A tyrosine next to a lysine on one of the helices marked the site studied here, a surface that also took in a neighboring helix and a strand near the start of the chain. The target was the fourth winged-helix domain-containing protein of elongation factor SelB from Clostridia, and the binder was a 92-residue minibinder. All structures and binding outcomes came from a model's predictions, and none was measured.

Target sequence: MLKTRILEKNCYEEAKKLIYDYIKKNGSITAAQWRDLLNTSRKYAVALLENFDSIKLTKRIDDKRVLQD

Starting binder sequence: SDKLIMVIAKSPKSAEELAELLAKAFPDFEVVSMPTEEDEPVDFKGGKTGVYAGSKASAEEMIEAIKKSKKNVFFFLNEEKEKELLKALKAR

In silico complex, binder last:
Amino acid sequence: MLKTRILEKNCYEEAKKLIYDYIKKNGSITAAQWRDLLNTSRKYAVALLENFDSIKLTKRIDDKRVLQD
Amino acid sequence: SDKLIMVIAKSPKSAEELAELLAKAFPDFEVVSMPTEEDEPVDFKGGKTGVYAGSKASAEEMIEAIKKSKKNVFFFLNEEKEKELLKALKAR
Repeated sequence: MLKTRILEKNCYEEAKKLIYDYIKKNGSITAAQWRDLLNTSRKYAVALLENFDSIKLTKRIDDKRVLQD
Repeated sequence: SDKLIMVIAKSPKSAEELAELLAKAFPDFEVVSMPTEEDEPVDFKGGKTGVYAGSKASAEEMIEAIKKSKKNVFFFLNEEKEKELLKALKAR
């Protein structure tokens, strides 16, 4: 029963800010880094990355994401 | 299950109830909910992920999107759409 896997301070807007700030500082993020940053399963982390790609916040390049500006 | 429905909604209680009903209706999917502070959900169209904007889709369209989806499904719902989808799921 994993209804709120992205938890606590992890509303959708906070997740968007978190990934934006990370990529802004580090240049890119991998799915593994994102999973660890969220402290969640890979399935949730990847699903959220797919959402961020679809809203054009991020862009997948090979095995990592960069900001889609 | 390899597929996930993510319900992004303003009301955590309604989102939790929706997740329970969706999981019952579509046992192939793992269902999760996430709160949002946005008053107007982002309006975007599906791509490779099957993404939907809740405010412009009917409950019937959302249900059809789940049935057809080979990938994860995302709903961004306002309160009206939460109620509409709840009603449609309970009618099944």

The starting binder could not be placed on the target with confidence. It served as the first working design, and each mutant was built from, and compared with, the working design of the moment.

## Mutant 1: L4K

According to the structural model, L4K decreased binding. The change put a long, charged side chain on the binder's first strand. Neither version had a reliable pose, so no contact could explain the difference. Leu4 was kept.

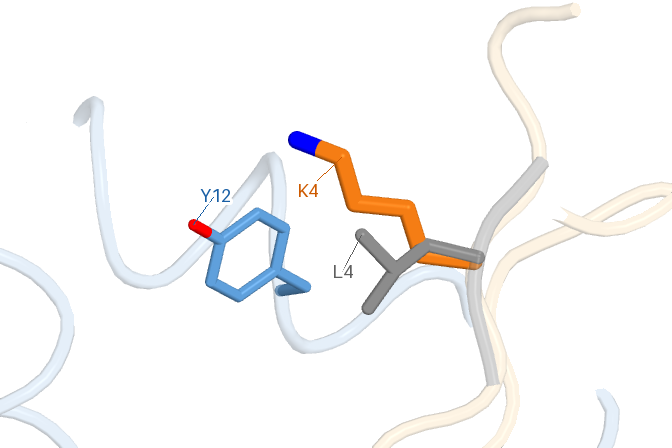
L4K near target Tyr12, with the old binder laid onto the new pose, the old side chain in gray, the new one in orange and target residues in blue. Here and below, any dashes link polar atoms that lie close in one sampled model; the text goes by what most predictions agree on, which may be fewer bonds.

## Mutant 2: L4V + F44Y

When L4V + F44Y was introduced, predicted binding improved. A defined pose emerged, with binder Val4 resting against target Lys43, Tyr44 and Ala47, and the binder's own Tyr44, in a loop, against target Ile55. Valine favors strands and may have fitted this helical surface better than leucine, although the two changes were not separated. This became the working design.

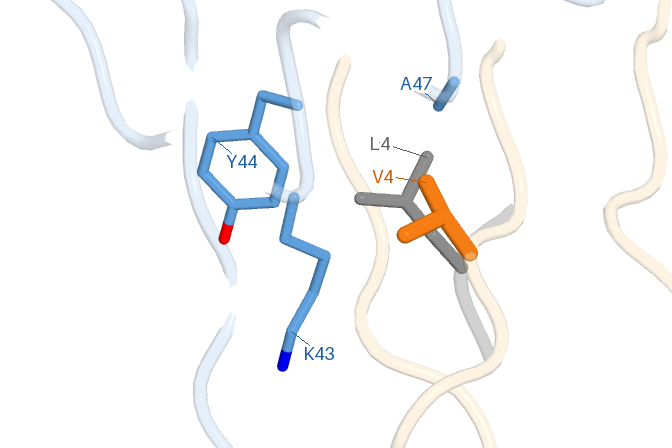
L4V with target Lys43, Tyr44 and Ala47.

## Mutant 3: E20Q + V32S

The next mutant, E20Q + V32S, appeared in the model to impair binding, and the pose became uncertain. Glu20, on the binder's first helix, had only grazed target Thr4, whereas Val32, on its second strand, had packed against target Arg5 and Leu7. Putting a polar serine at that contact was the likelier, though unproven, cause. Both changes were dropped.

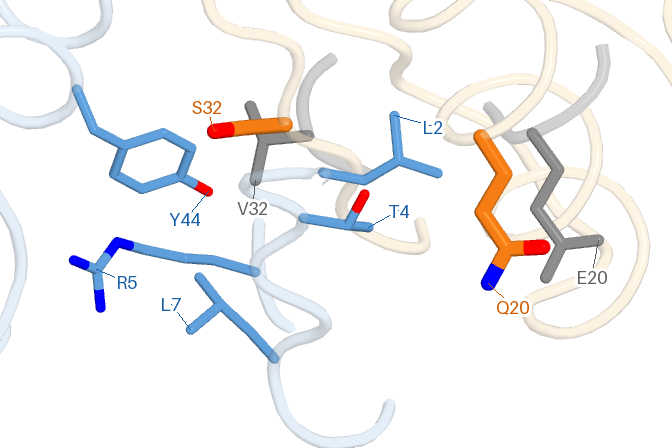
V32S and E20Q with target Leu2, Thr4, Arg5, Leu7 and Tyr44.

## Mutant 4: E37Q + Y44A

The E37Q + Y44A mutant was predicted to bind about as strongly as the working design. In a binder loop, Gln37 removed a negative charge near target Glu13 and Glu14 and kept the backbone hydrogen bond to Glu13, but lost the packing on Cys11. Binder Ala44 still reached target Ile55. Other contacts came and went, so gains and losses may have canceled. The mutant was not adopted.

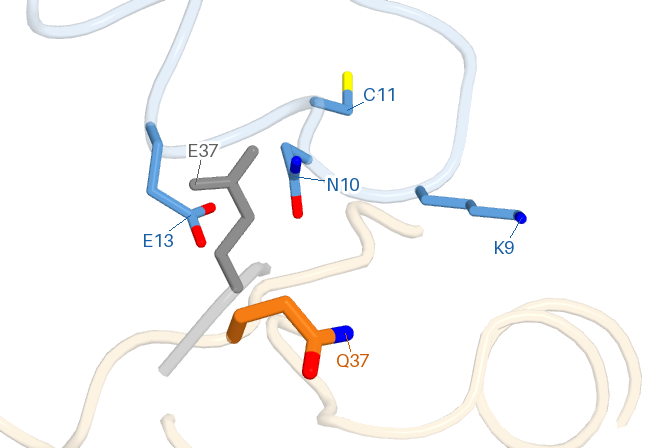
E37Q with target Lys9, Asn10, Cys11 and Glu13.

## Mutant 5: E20Y + P27I

With E20Y + P27I in place, the binder fell far below the working design in predicted binding. No dependable pose remained. Binder Glu20 and Pro27 had merely brushed target Thr4 and Leu2, too little to explain the loss. The proline may have shaped the loop leading into the second strand. Neither change was kept.

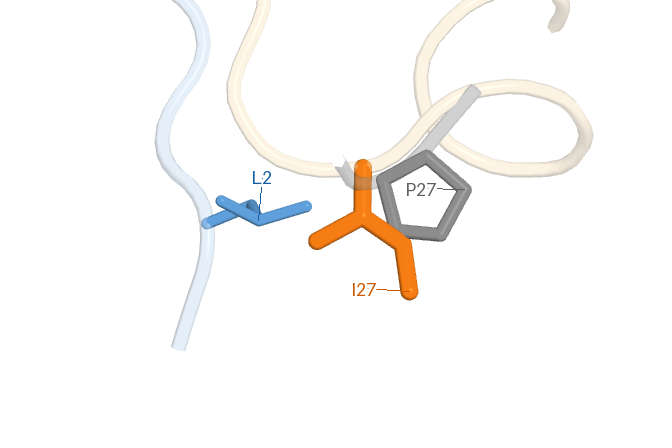
P27I near target Leu2, with the mutant laid onto the earlier design's pose.

## Mutant 6: M6E + E30K

The model indicated that M6E + E30K sharply decreased binding, and it could no longer place the binder reliably. Met6, on the binder's first strand, had covered target Ala47 and Leu48, a nonpolar patch ill suited to a carboxylate. Binder Glu30 had formed a salt bridge with target Lys43 and a hydrogen bond to target Tyr44; lysine there would face a like charge. Either change could have done the damage, and both were discarded.

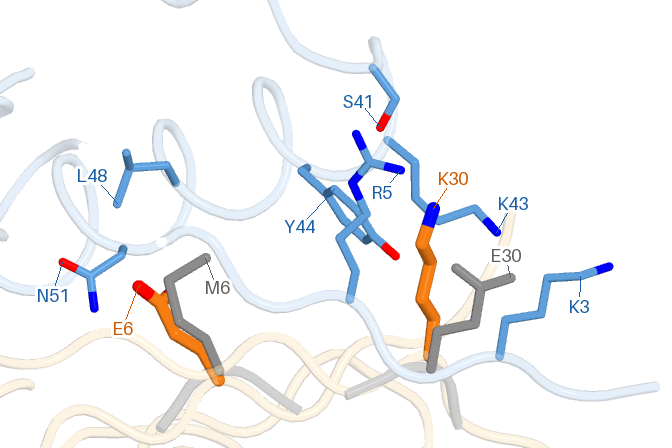
E30K and M6E with target Lys43, Tyr44 and Leu48 among others, the mutant laid onto the earlier design's pose.

## Mutant 7: V32A + P35L

Introducing V32A + P35L strengthened predicted binding. Both positions lay on the binder's second strand. Ala32 touched target Tyr44, where valine had touched Arg5 and Leu7. Leu35 kept the main-chain hydrogen bond with target Tyr12 but gave up proline's contact with Cys11. A smaller nonpolar side chain, or a strand freed of proline, may have let the chains settle together better. Both changes entered the working design.

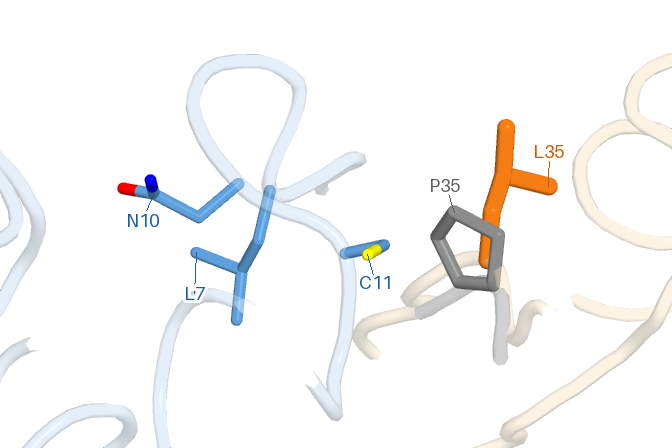
P35L with target Leu7, Asn10 and Cys11.

## Mutant 8: V4D + F74Q

In the model, V4D + F74Q appeared to impair binding severely. The pose shifted, and binder Asp4 only skimmed the helix on which valine had packed. On the fourth strand, Gln74 hydrogen-bonded to target Asn51 and the backbone of Ala47, but the phenyl ring's packing on both was gone, as was the salt bridge from binder Glu30 to target Lys43. Polar contacts apparently could not replace nonpolar fit. The working design stood.

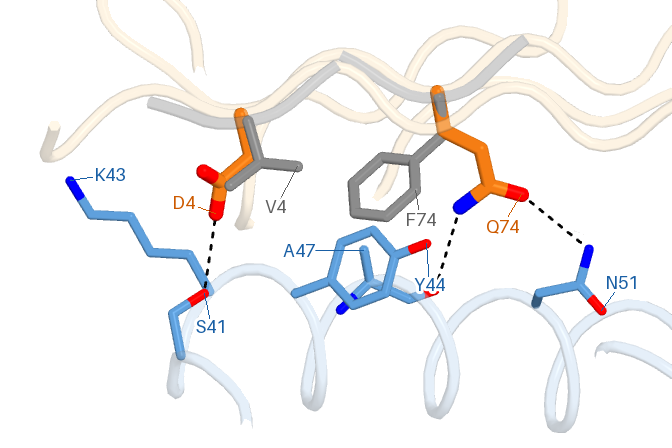
V4D and F74Q with target Ser41, Lys43, Tyr44, Ala47 and Asn51, the old binder laid onto the new pose.

## Mutant 9: M34L

The M34L mutant seemed, by prediction, to bind less strongly than the working design. From the second strand, binder Met34 had reached target Leu7, Cys11, Tyr12 and Leu48; leucine retained only Tyr12 and Leu48. The main-chain bonds from binder Val31 to target Lys3 and Arg5 also lapsed. Methionine's longer, flexible chain probably filled this pocket better than a branched one, and it stayed.

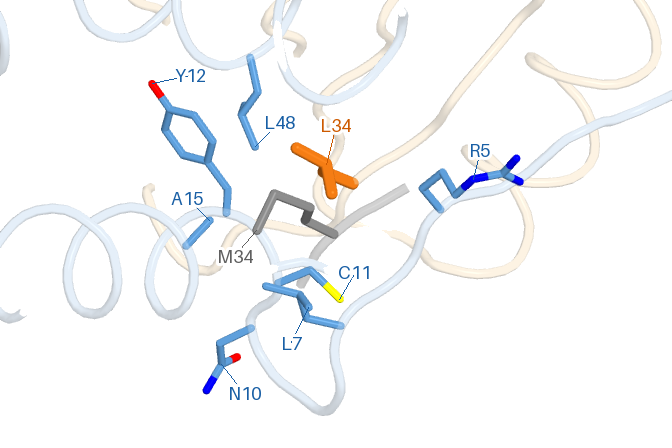
M34L with target Leu7, Cys11, Tyr12, Leu48 and their neighbors.

## Mutant 10: F74Y

With F74Y in place, the binder far outperformed the working design in the prediction. The ring still packed on target Ala47 and Asn51, and the residue now also hydrogen-bonded to the backbone of Ala47, presumably through its hydroxyl. Tyrosine thus combined phenylalanine's packing with a bond like the one glutamine had made. The gain came even though binder Val31 lost its main-chain bonds to the target strand. Tyr74 was carried forward.

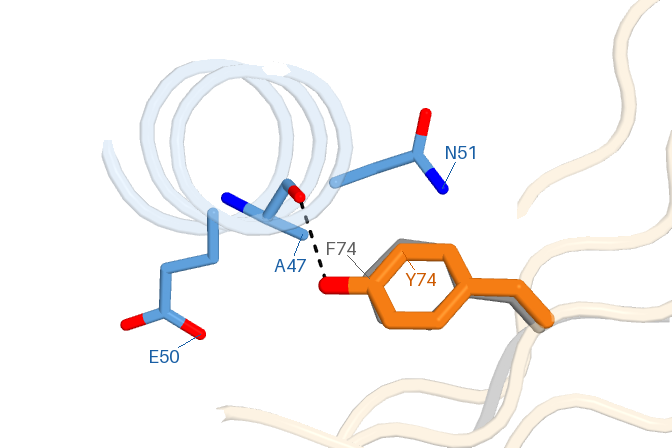
F74Y with target Ala47, Glu50 and Asn51.

## Mutant 11: Y44F + V51Y

According to the model, Y44F + V51Y reduced binding. Binder residue 44 lay against target Ile55 with or without its hydroxyl, and position 51, on the third strand, made no lasting target contact in either form. The contacts left the loss unexplained, though a bulky ring at 51 might have crowded the binder's own fold. Both changes were dropped.

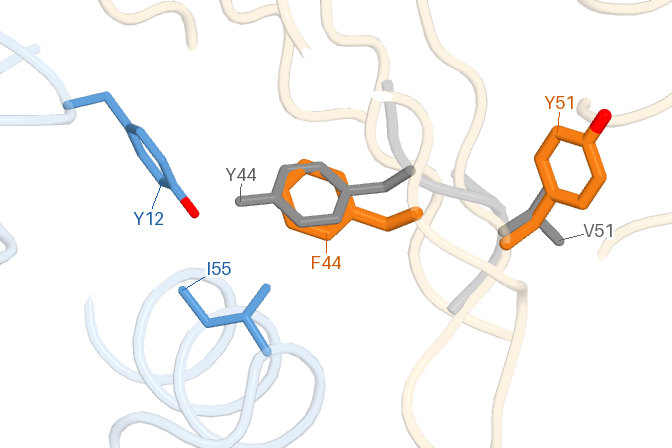
Y44F and V51Y with target Tyr12 and Ile55.

## Mutant 12: K48R

When K48R was introduced, predicted binding weakened. This binder loop position kept its positive charge and had no stable contact with the target before or after. Some contacts with target Lys3 and Thr4 were even gained elsewhere, so the interface offered no evident reason. Lys48 was retained.

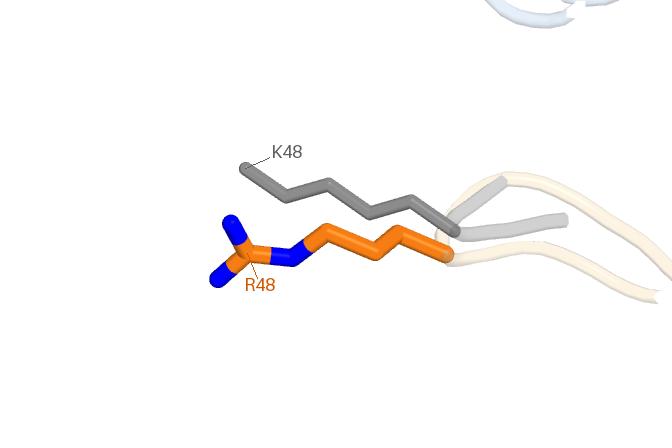
K48R, with no target residue near enough to be drawn.

## Mutant 13: A19S + S33T

Modeling A19S + S33T suggested impaired binding. Position 19, on the binder's first helix, made no persistent target contact as alanine or serine. On the second strand, the faint touch of Ser33 on target Leu7 disappeared with threonine. Such small differences did not identify a cause, and the pair was set aside.

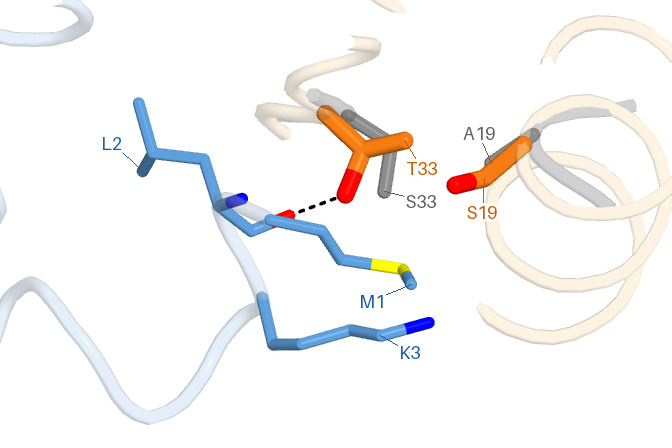
S33T and A19S with target Met1, Leu2 and Lys3.

## Mutant 14: S33T

S33T alone was also predicted to bind less strongly than the working design. Binder Thr33 formed a main-chain hydrogen bond with target Arg5, yet this brought no net benefit. The change was therefore unfavorable even without A19S, perhaps because the added methyl group altered how the strands lay together. Ser33 stayed.

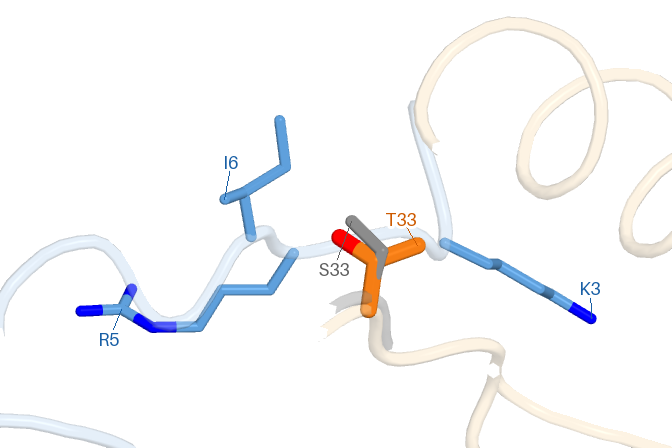
S33T with target Lys3, Arg5 and Ile6.

## Mutant 15: D2E + Y74F

Carrying D2E + Y74F, the binder underperformed the working design in the model. Binder residue 2 remained only marginally in touch with target Lys43. Phe74 kept the packing on target Ala47 and Asn51 but lost the hydrogen bond, and binder Met6 slipped off target Leu48. Since F74Y alone had helped, losing the hydroxyl was the probable cause. Neither change was kept.

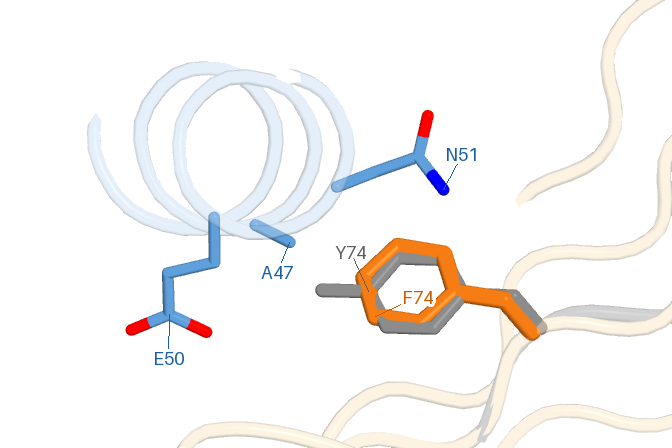
Y74F with target Ala47, Glu50 and Asn51.

## Mutant 16: E16T + E30S

The model predicted that E16T + E30S increased binding. On the binder's first helix, Thr16 packed against target Ile6, where glutamate had made no steady contact. Ser30 exchanged the salt bridge to target Lys43 for a hydrogen bond and lay against Lys43 and target Tyr44. Binder Ala23 reached target Leu2, and binder Val31 regained its main-chain bonds with Lys3 and Arg5. Smaller side chains may have allowed a closer approach, though their shares could not be separated. This became the working design.

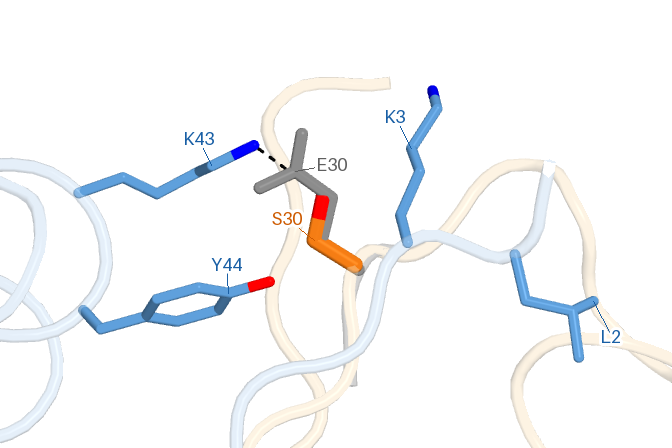
E30S with target Leu2, Lys3, Lys43 and Tyr44.

## Mutant 17: M6N + Y74L

Once M6N + Y74L was introduced, predicted binding dropped steeply. The pose was no longer trustworthy. Binder Asn6 put a polar amide where methionine had covered target Leu48, and Leu74 had neither the ring nor the hydroxyl that had engaged target Ala47 and Asn51. Neighboring supports were probably lost together, and both changes were rejected.

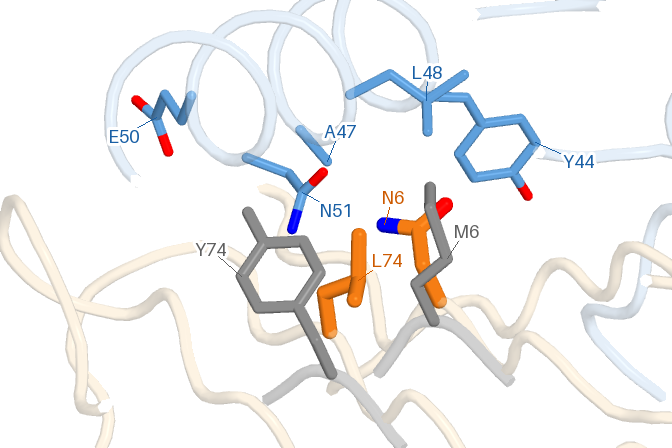
Y74L and M6N with target Tyr44, Ala47, Leu48, Glu50 and Asn51.

## Mutant 18: M6V + K24I

As modeled, M6V + K24I appeared to weaken binding. Binder Val6 no longer reached target Leu48 and only grazed Ala47, while Ile24, on the first helix, improved on lysine's light contact with target Leu2. That gain did not rescue the pair, suggesting that position 6 needed length as well as nonpolar character. The working design was unchanged.

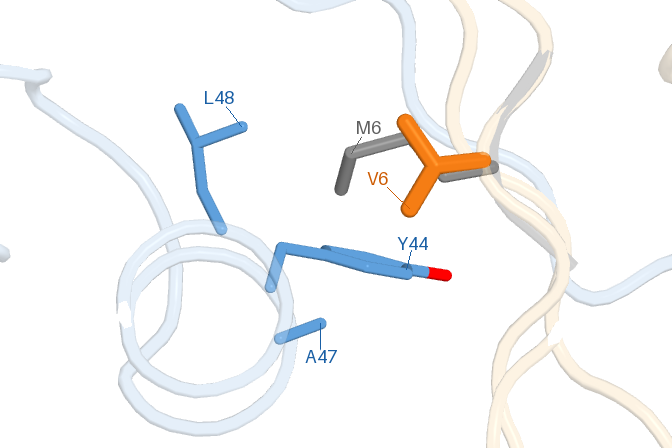
M6V with target Tyr44, Ala47 and Leu48.

## Mutant 19: K24Y + A32Q

The K24Y + A32Q mutant was expected to bind less strongly than the working design. Binder Tyr24 found no stable partner, and Gln32 still touched target Tyr44. New contacts formed with target Asn10, but those with Leu2, Ile6 and the Lys3 backbone were lost. The larger side chains may have pried that end of the interface apart. Both were dropped.

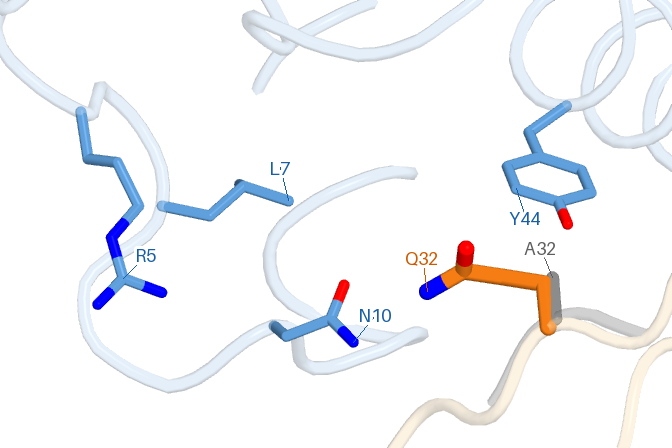
A32Q with target Arg5, Leu7, Asn10 and Tyr44.

## What the predictions favored

The best design was mutant 16, which carried L4V + E16T + E30S + V32A + P35L + F44Y + F74Y. It had a confident modeled interface and was predicted to bind far better than the starting binder.

Final binder sequence: SDKVIMVIAKSPKSATELAELLAKAFPDFSVASMLTEEDEPVDYKGGKTGVYAGSKASAEEMIEAIKKSKKNVYFFLNEEKEKELLKALKAR

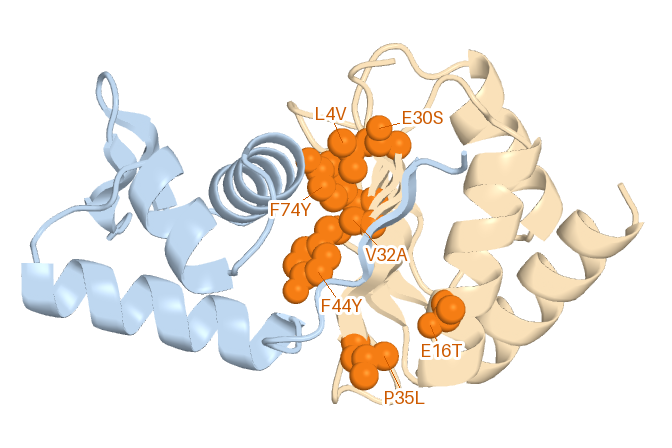
The final complex, with the target in pale blue, the binder in pale orange and the side chains that differ from the start as orange spheres.

The predictions favored a binder that paired a strand with the target's backbone and covered the adjoining helices with nonpolar side chains. Binder Val31, Ser33 and Leu35 supplied the main-chain bonds, to target Lys3, Arg5, Leu7 and Tyr12. The clearest side-chain preferences, each tested alone, were tyrosine at binder position 74, both to pack on target Ala47 and Asn51 and to bond to the Ala47 backbone; methionine at 34, to span target Leu7, Cys11, Tyr12 and Leu48; and serine over threonine at 33.

Paired changes gave less certain guidance. They pointed to a compact nonpolar residue at binder position 4 and a long one at 6, facing the target helix from Lys43 to Leu48. Small residues suited the rest: serine at 30 and alanine at 32 beside target Tyr44, and threonine at 16 against target Ile6. A salt bridge to target Lys43 was dispensable.

The modeled results argued against charged or polar side chains at binder positions 4 and 6, lysine at 30, polar replacements at 32, and loss of the ring or hydroxyl at 74. On this target, an added hydrogen bond was most clearly favored when the packing around it was preserved.